User: The target is an AraC family transcriptional regulator from Pedobacter.

Target sequence: MKSVWDHITALHDHVLSHLDDRLSLTDLAKKFNISASTMRKQFQKQYHISLYRFIQQNRMEKALLLLREGKLTIGEVGVAVGYFEPANFTNAFIKYYGLSPKHANEIRLPNSAQAS

Starting minibinder: LSEETERVLALAEEVVDESPVSEDTDALEEILFEADFPPPTPEADRRILAGAIELLERIARAQ

Computed backbone of the complex, before any changes:
Amino acid sequence: MKSVWDHITALHDHVLSHLDDRLSLTDLAKKFNISASTMRKQFQKQYHISLYRFIQQNRMEKALLLLREGKLTIGEVGVAVGYFEPANFTNAFIKYYGLSPKHANEIRLPNSAQAS
Amino acid sequence: LSEETERVLALAEEVVDESPVSEDTDALEEILFEADFPPPTPEADRRILAGAIELLERIARAQ
Repeated sequence: MKSVWDHITALHDHVLSHLDDRLSLTDLAKKFNISASTMRKQFQKQYHISLYRFIQQNRMEKALLLLREGKLTIGEVGVAVGYFEPANFTNAFIKYYGLSPKHANEIRLPNSAQAS
Repeated sequence: LSEETERVLALAEEVVDESPVSEDTDALEEILFEADFPPPTPEADRRILAGAIELLERIARAQ
């Protein structure tokens, strides 16, 4: 049996590679053949953030970078980070950053937004 | 989603981060995942709100 650490590292990497997919707690737990409780507990222990917030944080950070590049419409950025309804993306972005996506250039990025 | 539902979901996020893992917090986090992609219908809003409230009450009672 691989360590629980190794299973959660694989989950972490899977999520980062699939931000454009609909992700759910139930489907992720099935994919990694573990209970939702075990998955949530170990993820929070290992990364100090809920799985939900981790996904939202990474989607929003990727979205900000894409918006600032200026090559995609707001709707296209939303799809690239897993939001298939433009209103859902706009609402999530405003909730996270406090500003609409059209004002993305006014948002300050942390120095290490990509964290290596 | 309505303003009331968004306020309840913000509380749910705090609870999911801060509470011991349980079946109730599992279900609450699942609601958070669902709420990011709701159909724009009053039925979806009511279901999400009612589910989140019920779970928050159960978690508070169990602590």

Advisor: All structures and binding outcomes here are predicted, not measured.

User: In the binder's first helix, E13 rests against target Y52 and forms salt bridges with R53 and K95. What does E13Y do?

Advisor: It is predicted to destabilize the complex. Tyrosine lies against Y52 and R53 but cannot form the salt bridges, and binder E29 loses its hydrogen bond to the target's L51 backbone. The ring may be too bulky here.

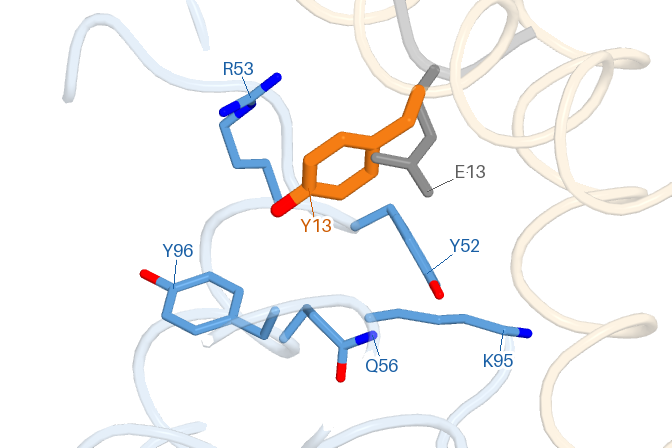
E13Y beside target Y52, R53 and K95, with the old side chain gray, the new one orange and target residues blue. Each close-up shows one of several predicted models, with close polar atoms joined by dashes; only those that persist from model to model count as bonds in the text.

User: What about E13A, at the same position?

Advisor: Predicted affinity is essentially unchanged, so the parent sequence stays. Alanine touches only target Y52. The salt bridges therefore seem dispensable, which points to size as tyrosine's problem.

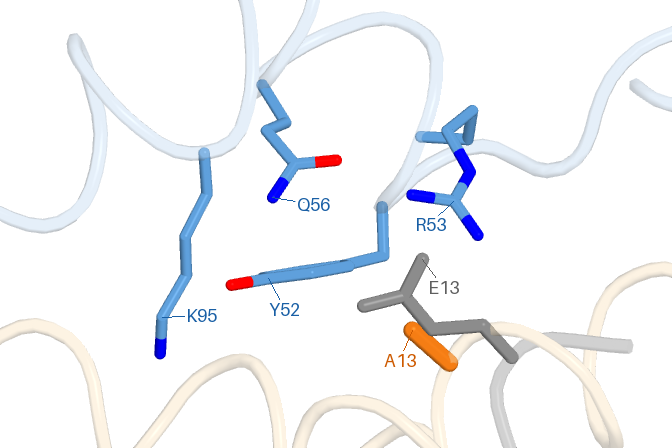
E13A with target Y52, R53 and K95.

User: D26, in the binder's second helix, contacts target A36, hydrogen-bonds to S37 and pairs with R40. How does D26I fare?

Advisor: Predicted affinity is lower. Isoleucine still touches S37 and R40, but without the polar bonds, and hydrogen bonds to target S50 and T26 disappear elsewhere. This serine and arginine probably favor a carboxylate over a hydrocarbon.

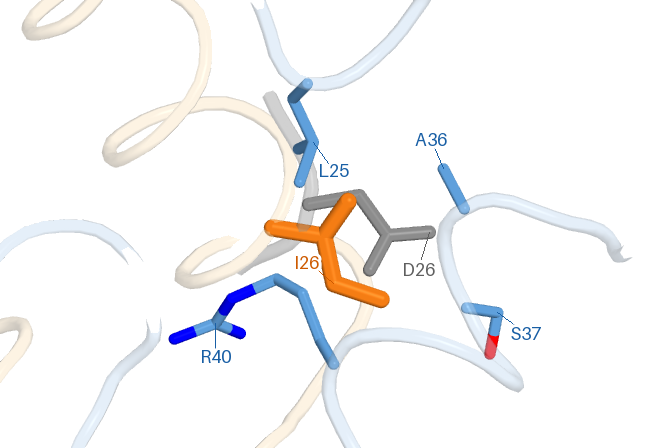
D26I with target A36, S37 and R40.

User: Binder D17, in the first helix, hydrogen-bonds to target S50 and forms a salt bridge with R53. And D17E?

Advisor: This substitution is predicted to stabilize the complex and joins the parent sequence. Glutamate keeps both interactions, fits against S50 and also hydrogen-bonds to its backbone. The extra methylene likely gives the same charge a better reach.

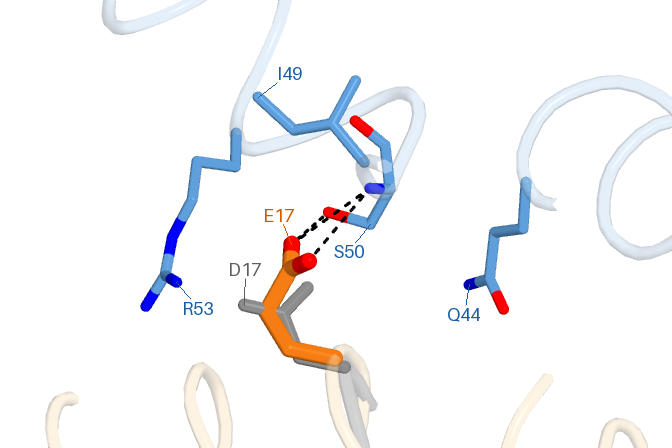
D17E with target S50 and R53.

User: F33, in the binder's second helix, sits among target L23, S24, L25, L51, Y52 and I55. What happens with F33W?

Advisor: Predicted affinity is much lower. Tryptophan keeps those neighbors and reaches target L28, but binder E29 loses its bond to the L51 backbone. The larger ring may crowd this mostly hydrophobic pocket and shift the helix.

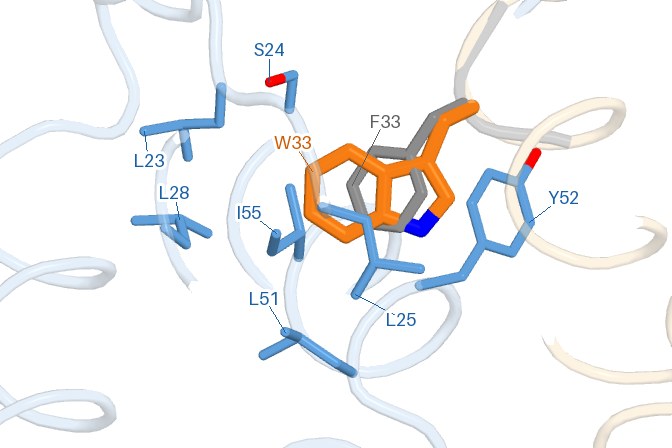
F33W among target L23, L25, L28, L51, Y52 and I55.

User: With E17 in place, binder E13 touches target Y52 and pairs with R53. How does E13Y do in this background?

Advisor: Again it is predicted to destabilize the complex. Tyrosine contacts both residues and hydrogen-bonds to target R53 and Q56, though the salt bridge is gone. The new bonds apparently do not make up for accommodating the ring.

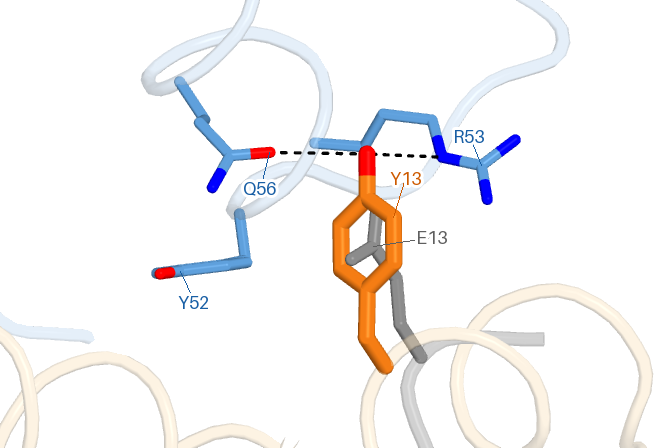
E13Y with target Y52, R53 and Q56.

User: Near the end of the binder's second helix, D36 hydrogen-bonds to target Y52 and Q56, while P38 in the following loop grazes N88. What about D36V with P38A?

Advisor: Predicted affinity is higher, and both enter the parent sequence. V36 trades the old bonds for contact with target Y83, and the backbones of V36 and A38 hydrogen-bond to N88. Binder P40 also meets target E85. Valine may suit the aromatic surface, and removing proline frees a backbone NH, but neither substitution can be credited alone.

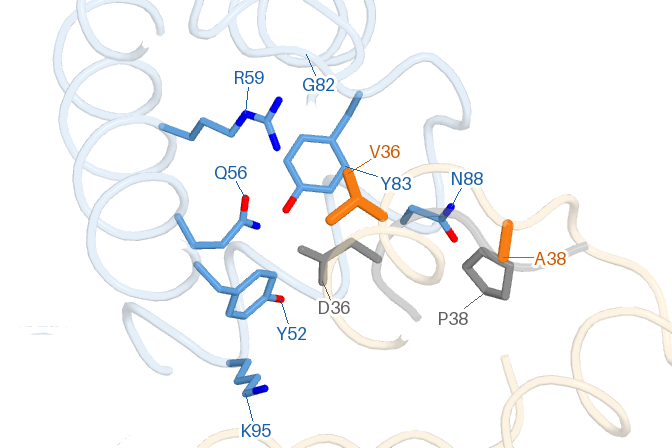
D36V and P38A with target Y52, Q56, Y83 and N88.

User: In the binder's second helix, E29 pairs with target R40 and hydrogen-bonds to the Y52 backbone, and F33 fills the pocket by L25. What do E29D and F33E do together?

Advisor: They are predicted to destabilize the complex severely. No reliable binding arrangement emerges, so there are no new contacts to describe. Burying a charge in a hydrophobic pocket is probably costly, and aspartate may fall short of E29's partners, but the effects cannot be separated.

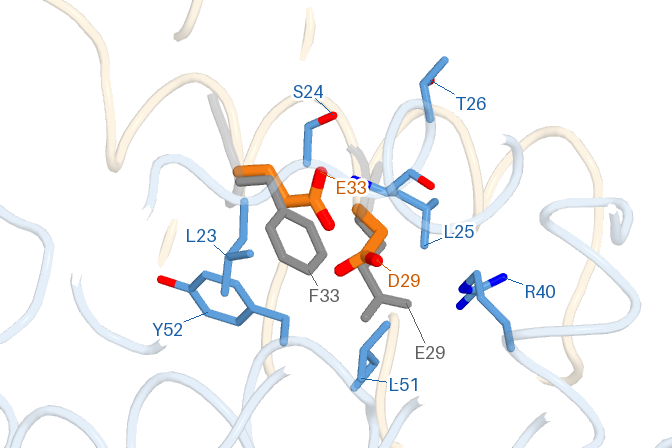
E29D and F33E laid onto the parent's pose, with target L25, R40, L51 and Y52.

User: Binder E14, in the first helix, forms a salt bridge with target R53, and A35, in the second, just brushes N88. How about E14M with A35L?

Advisor: This mutant has lower predicted affinity, so the parent sequence stands. M14 finds no consistent partner, while the L35 backbone hydrogen-bonds to N88. Elsewhere, binder F37 meets target Y52 and I55, and binder E30 loses its bonds to the target backbone. The binder may sit less favorably, though which substitution moves it is unclear.

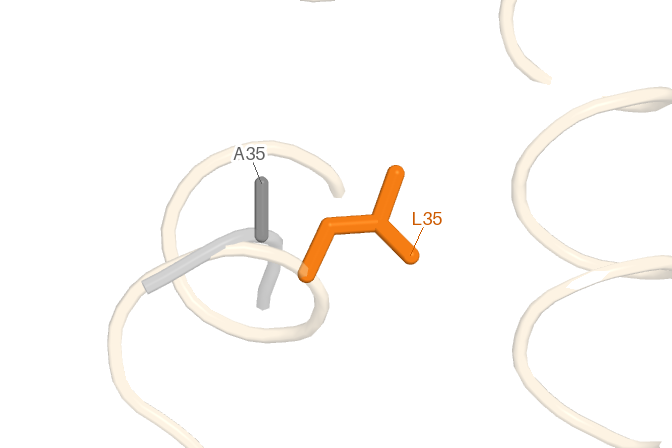
A35L, with no target residue close enough to be drawn.

User: And E14A alone, at that salt bridge with target R53?

Advisor: Predicted affinity holds about level, and the parent sequence keeps E14. Alanine hardly reaches R53. The bridge seems expendable, perhaps because binder E13 and E17 also pair with that arginine.

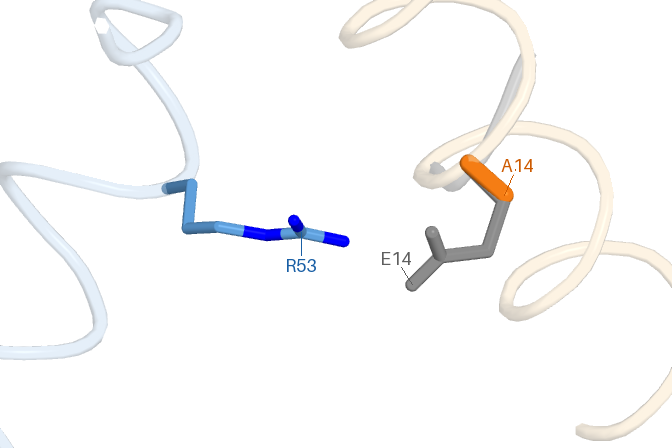
E14A with target R53.

User: Binder E17 touches target I49 and bonds to S50 and R53, while L32 in the second helix leans on Y52. What comes of E17Y with L32A?

Advisor: Predicted affinity is far lower, and the binder is not placed with any certainty. Tyrosine removes the charge facing R53, and alanine offers Y52 less hydrophobic surface. Either or both could be responsible.

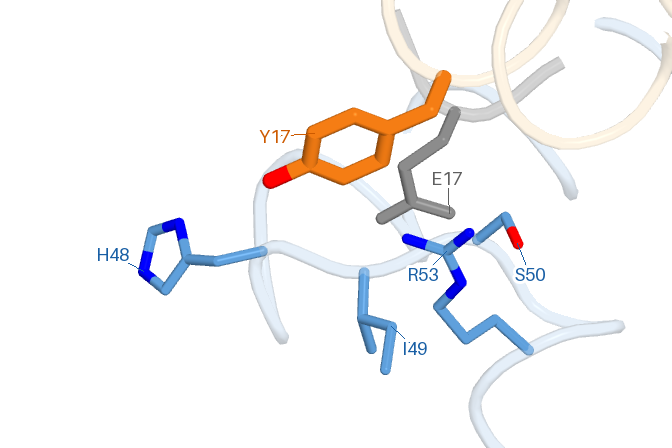
E17Y laid onto the parent's pose, with target I49, S50 and R53.

User: V21, in the loop between the binder's first and second helices, nestles against target S37, R40 and K41. What does V21D do?

Advisor: It is predicted to destabilize the complex. Aspartate only skims K41, and binder T25 loses its hydrogen bond to R40. Despite the positive charges nearby, this spot seems to favor a compact nonpolar group against the stems of those side chains.

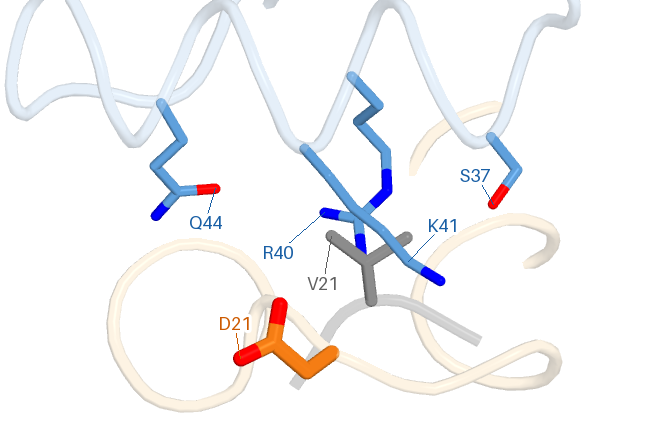
V21D with target S37, R40 and K41.

User: Binder V16, in the first helix, lightly touches target R40, Q44 and S50. E30, in the second, contacts target L25 and hydrogen-bonds to the backbone at L25 and T26. How do V16L and E30K fare?

Advisor: The pair has lower predicted affinity. L16 settles against S50, but K30 loses the hydrogen bonds and scarcely meets L25, and binder V21 leaves target S37 and R40. Lysine may be unwelcome on this basic face, or leucine may displace the loop.

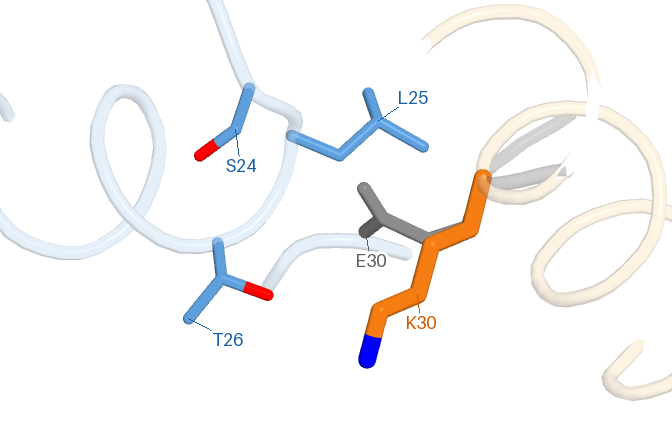
E30K with target S24, L25 and T26.

User: Binder E13 contacts target Y52, R53 and K95, and binder T25, in the second helix, hydrogen-bonds to R40. What about E13W with T25W?

Advisor: A large destabilization of the complex is predicted, with no dependable docking position. Bulk at position 13 would be consistent with the tyrosine mutants, but T25W could contribute through crowding or the loss of its hydroxyl.

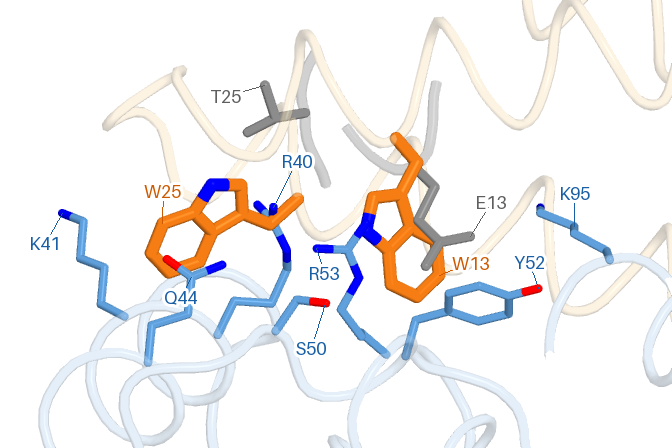
E13W and T25W laid onto the parent's pose, with target R40, Y52, R53 and K95.

User: Returning to binder E30 and its hydrogen bonds to target L25 and T26, what does E30A do?

Advisor: Predicted affinity stays much the same, and E30 remains in the parent sequence. Alanine keeps the L25 contact without the hydrogen bonds. Their loss alone is therefore unlikely to explain the V16L and E30K mutant.

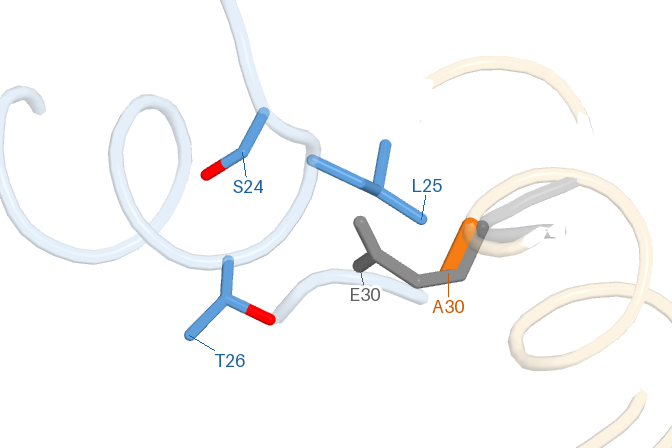
E30A with target S24, L25 and T26.

User: Binder E17 bonds to target S50 and R53, and V21 lies against S37, R40 and K41. What happens with E17R and V21F?

Advisor: Together they are predicted to destabilize the complex greatly. R17 puts a positive charge beside R53, and the salt bridges from binder E14 to R53 and E13 to K95 vanish. F21 contacts target R40, K41 and Q44. Repulsion is a plausible cause, although the phenylalanine may share the blame.

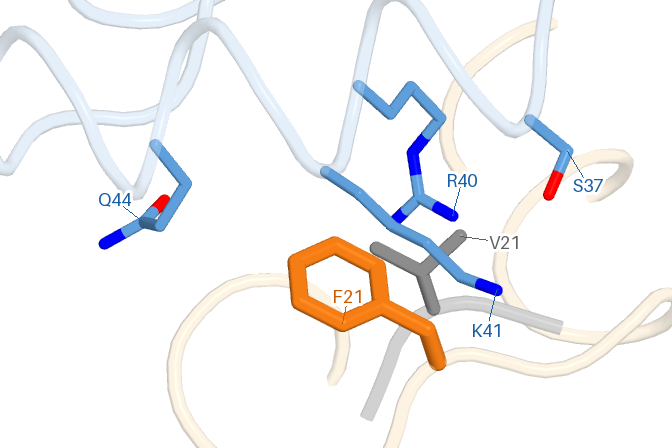
V21F with target S37, R40, K41 and Q44.

User: Binder E29 lies against target R40 and Y52, with a salt bridge to the first and a hydrogen bond to the backbone of the second. And E29Q?

Advisor: Predicted affinity is sharply lower. Glutamine touches target L25, R40 and Y52 but makes neither bond, and binder E17 loses its hold on the S50 backbone. Since the two side chains are nearly the same shape, the negative charge is probably what matters.

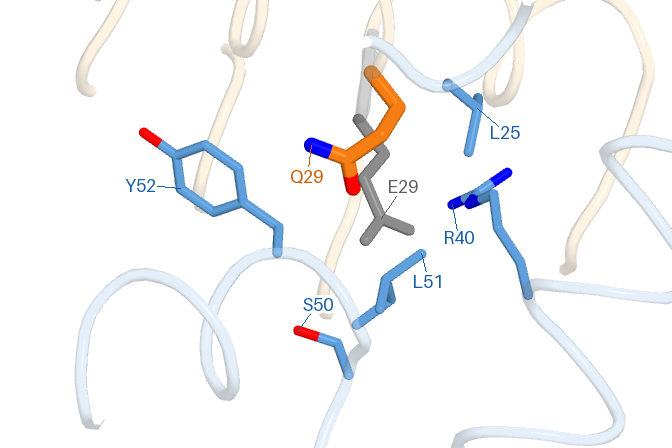
E29Q with target L25, R40 and Y52.

User: F37, at the end of the binder's second helix, rests on target R22 and F84. How does F37N fare?

Advisor: It is predicted to stabilize the complex and is carried forward. Asparagine keeps both contacts and adds hydrogen bonds to the target backbone at G82 and F84, although binder P40 leaves E85. A small amide likely satisfies this loop's backbone in a way a phenyl ring cannot.

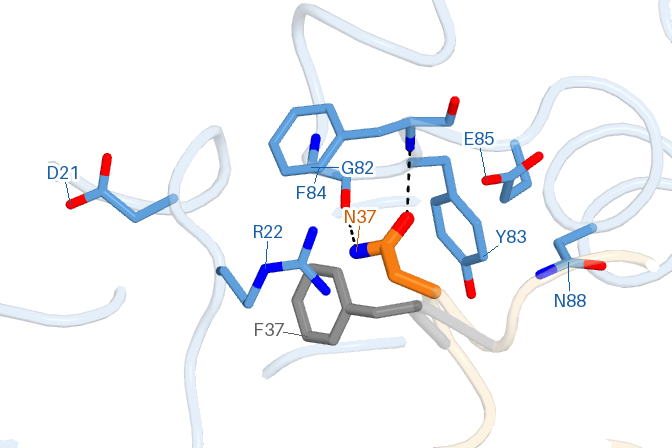
F37N with target R22, G82 and F84.

User: Which design is best overall, and what does this target want?

Advisor: The best combines D17E, D36V, P38A and F37N. Its predicted affinity is far higher than the starting design's, and its interface is modelled with confidence.

Final sequence: LSEETERVLALAEEVVEESPVSEDTDALEEILFEAVNAPPTPEADRRILAGAIELLERIARAQ

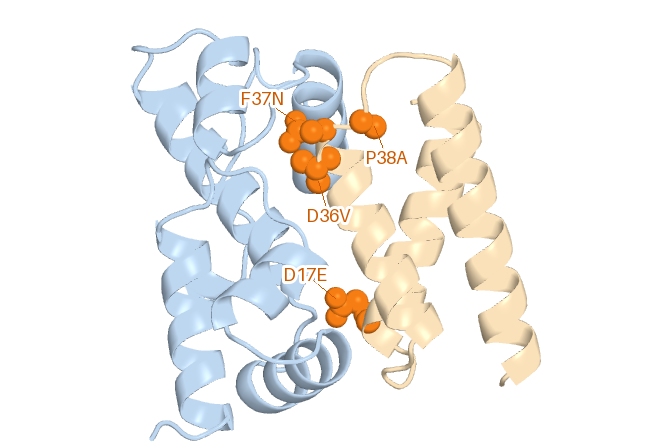
The final complex, with the target pale blue, the binder pale orange and side chains that differ from the start as orange spheres.

The predictions favor a hydrophobic anchor flanked by well-placed acids. Binder F33 suits the pocket around target L25, L51, Y52 and I55, where tryptophan appears too large. Binder E29 and D26 supply carboxylates to target R40, with E29 especially sensitive to losing its charge. At binder position 17, glutamate serves target S50 and R53 better than aspartate.

Around that core, they favor compact nonpolar V21 in the binder's loop, V36 and A38 as a pair near target Y83 and N88, and N37 bonding to the backbone of target G82 and F84. Binder E13, E14 and E30 each tolerate alanine, so their polar bonds appear individually optional.

The predictions argue against large aromatics at binder position 13, an acid at 21, and neutral replacements at 26 or 29. With less certainty, because these come from paired substitutions, they also disfavor a charge in the F33 pocket and a positive side chain facing target R53.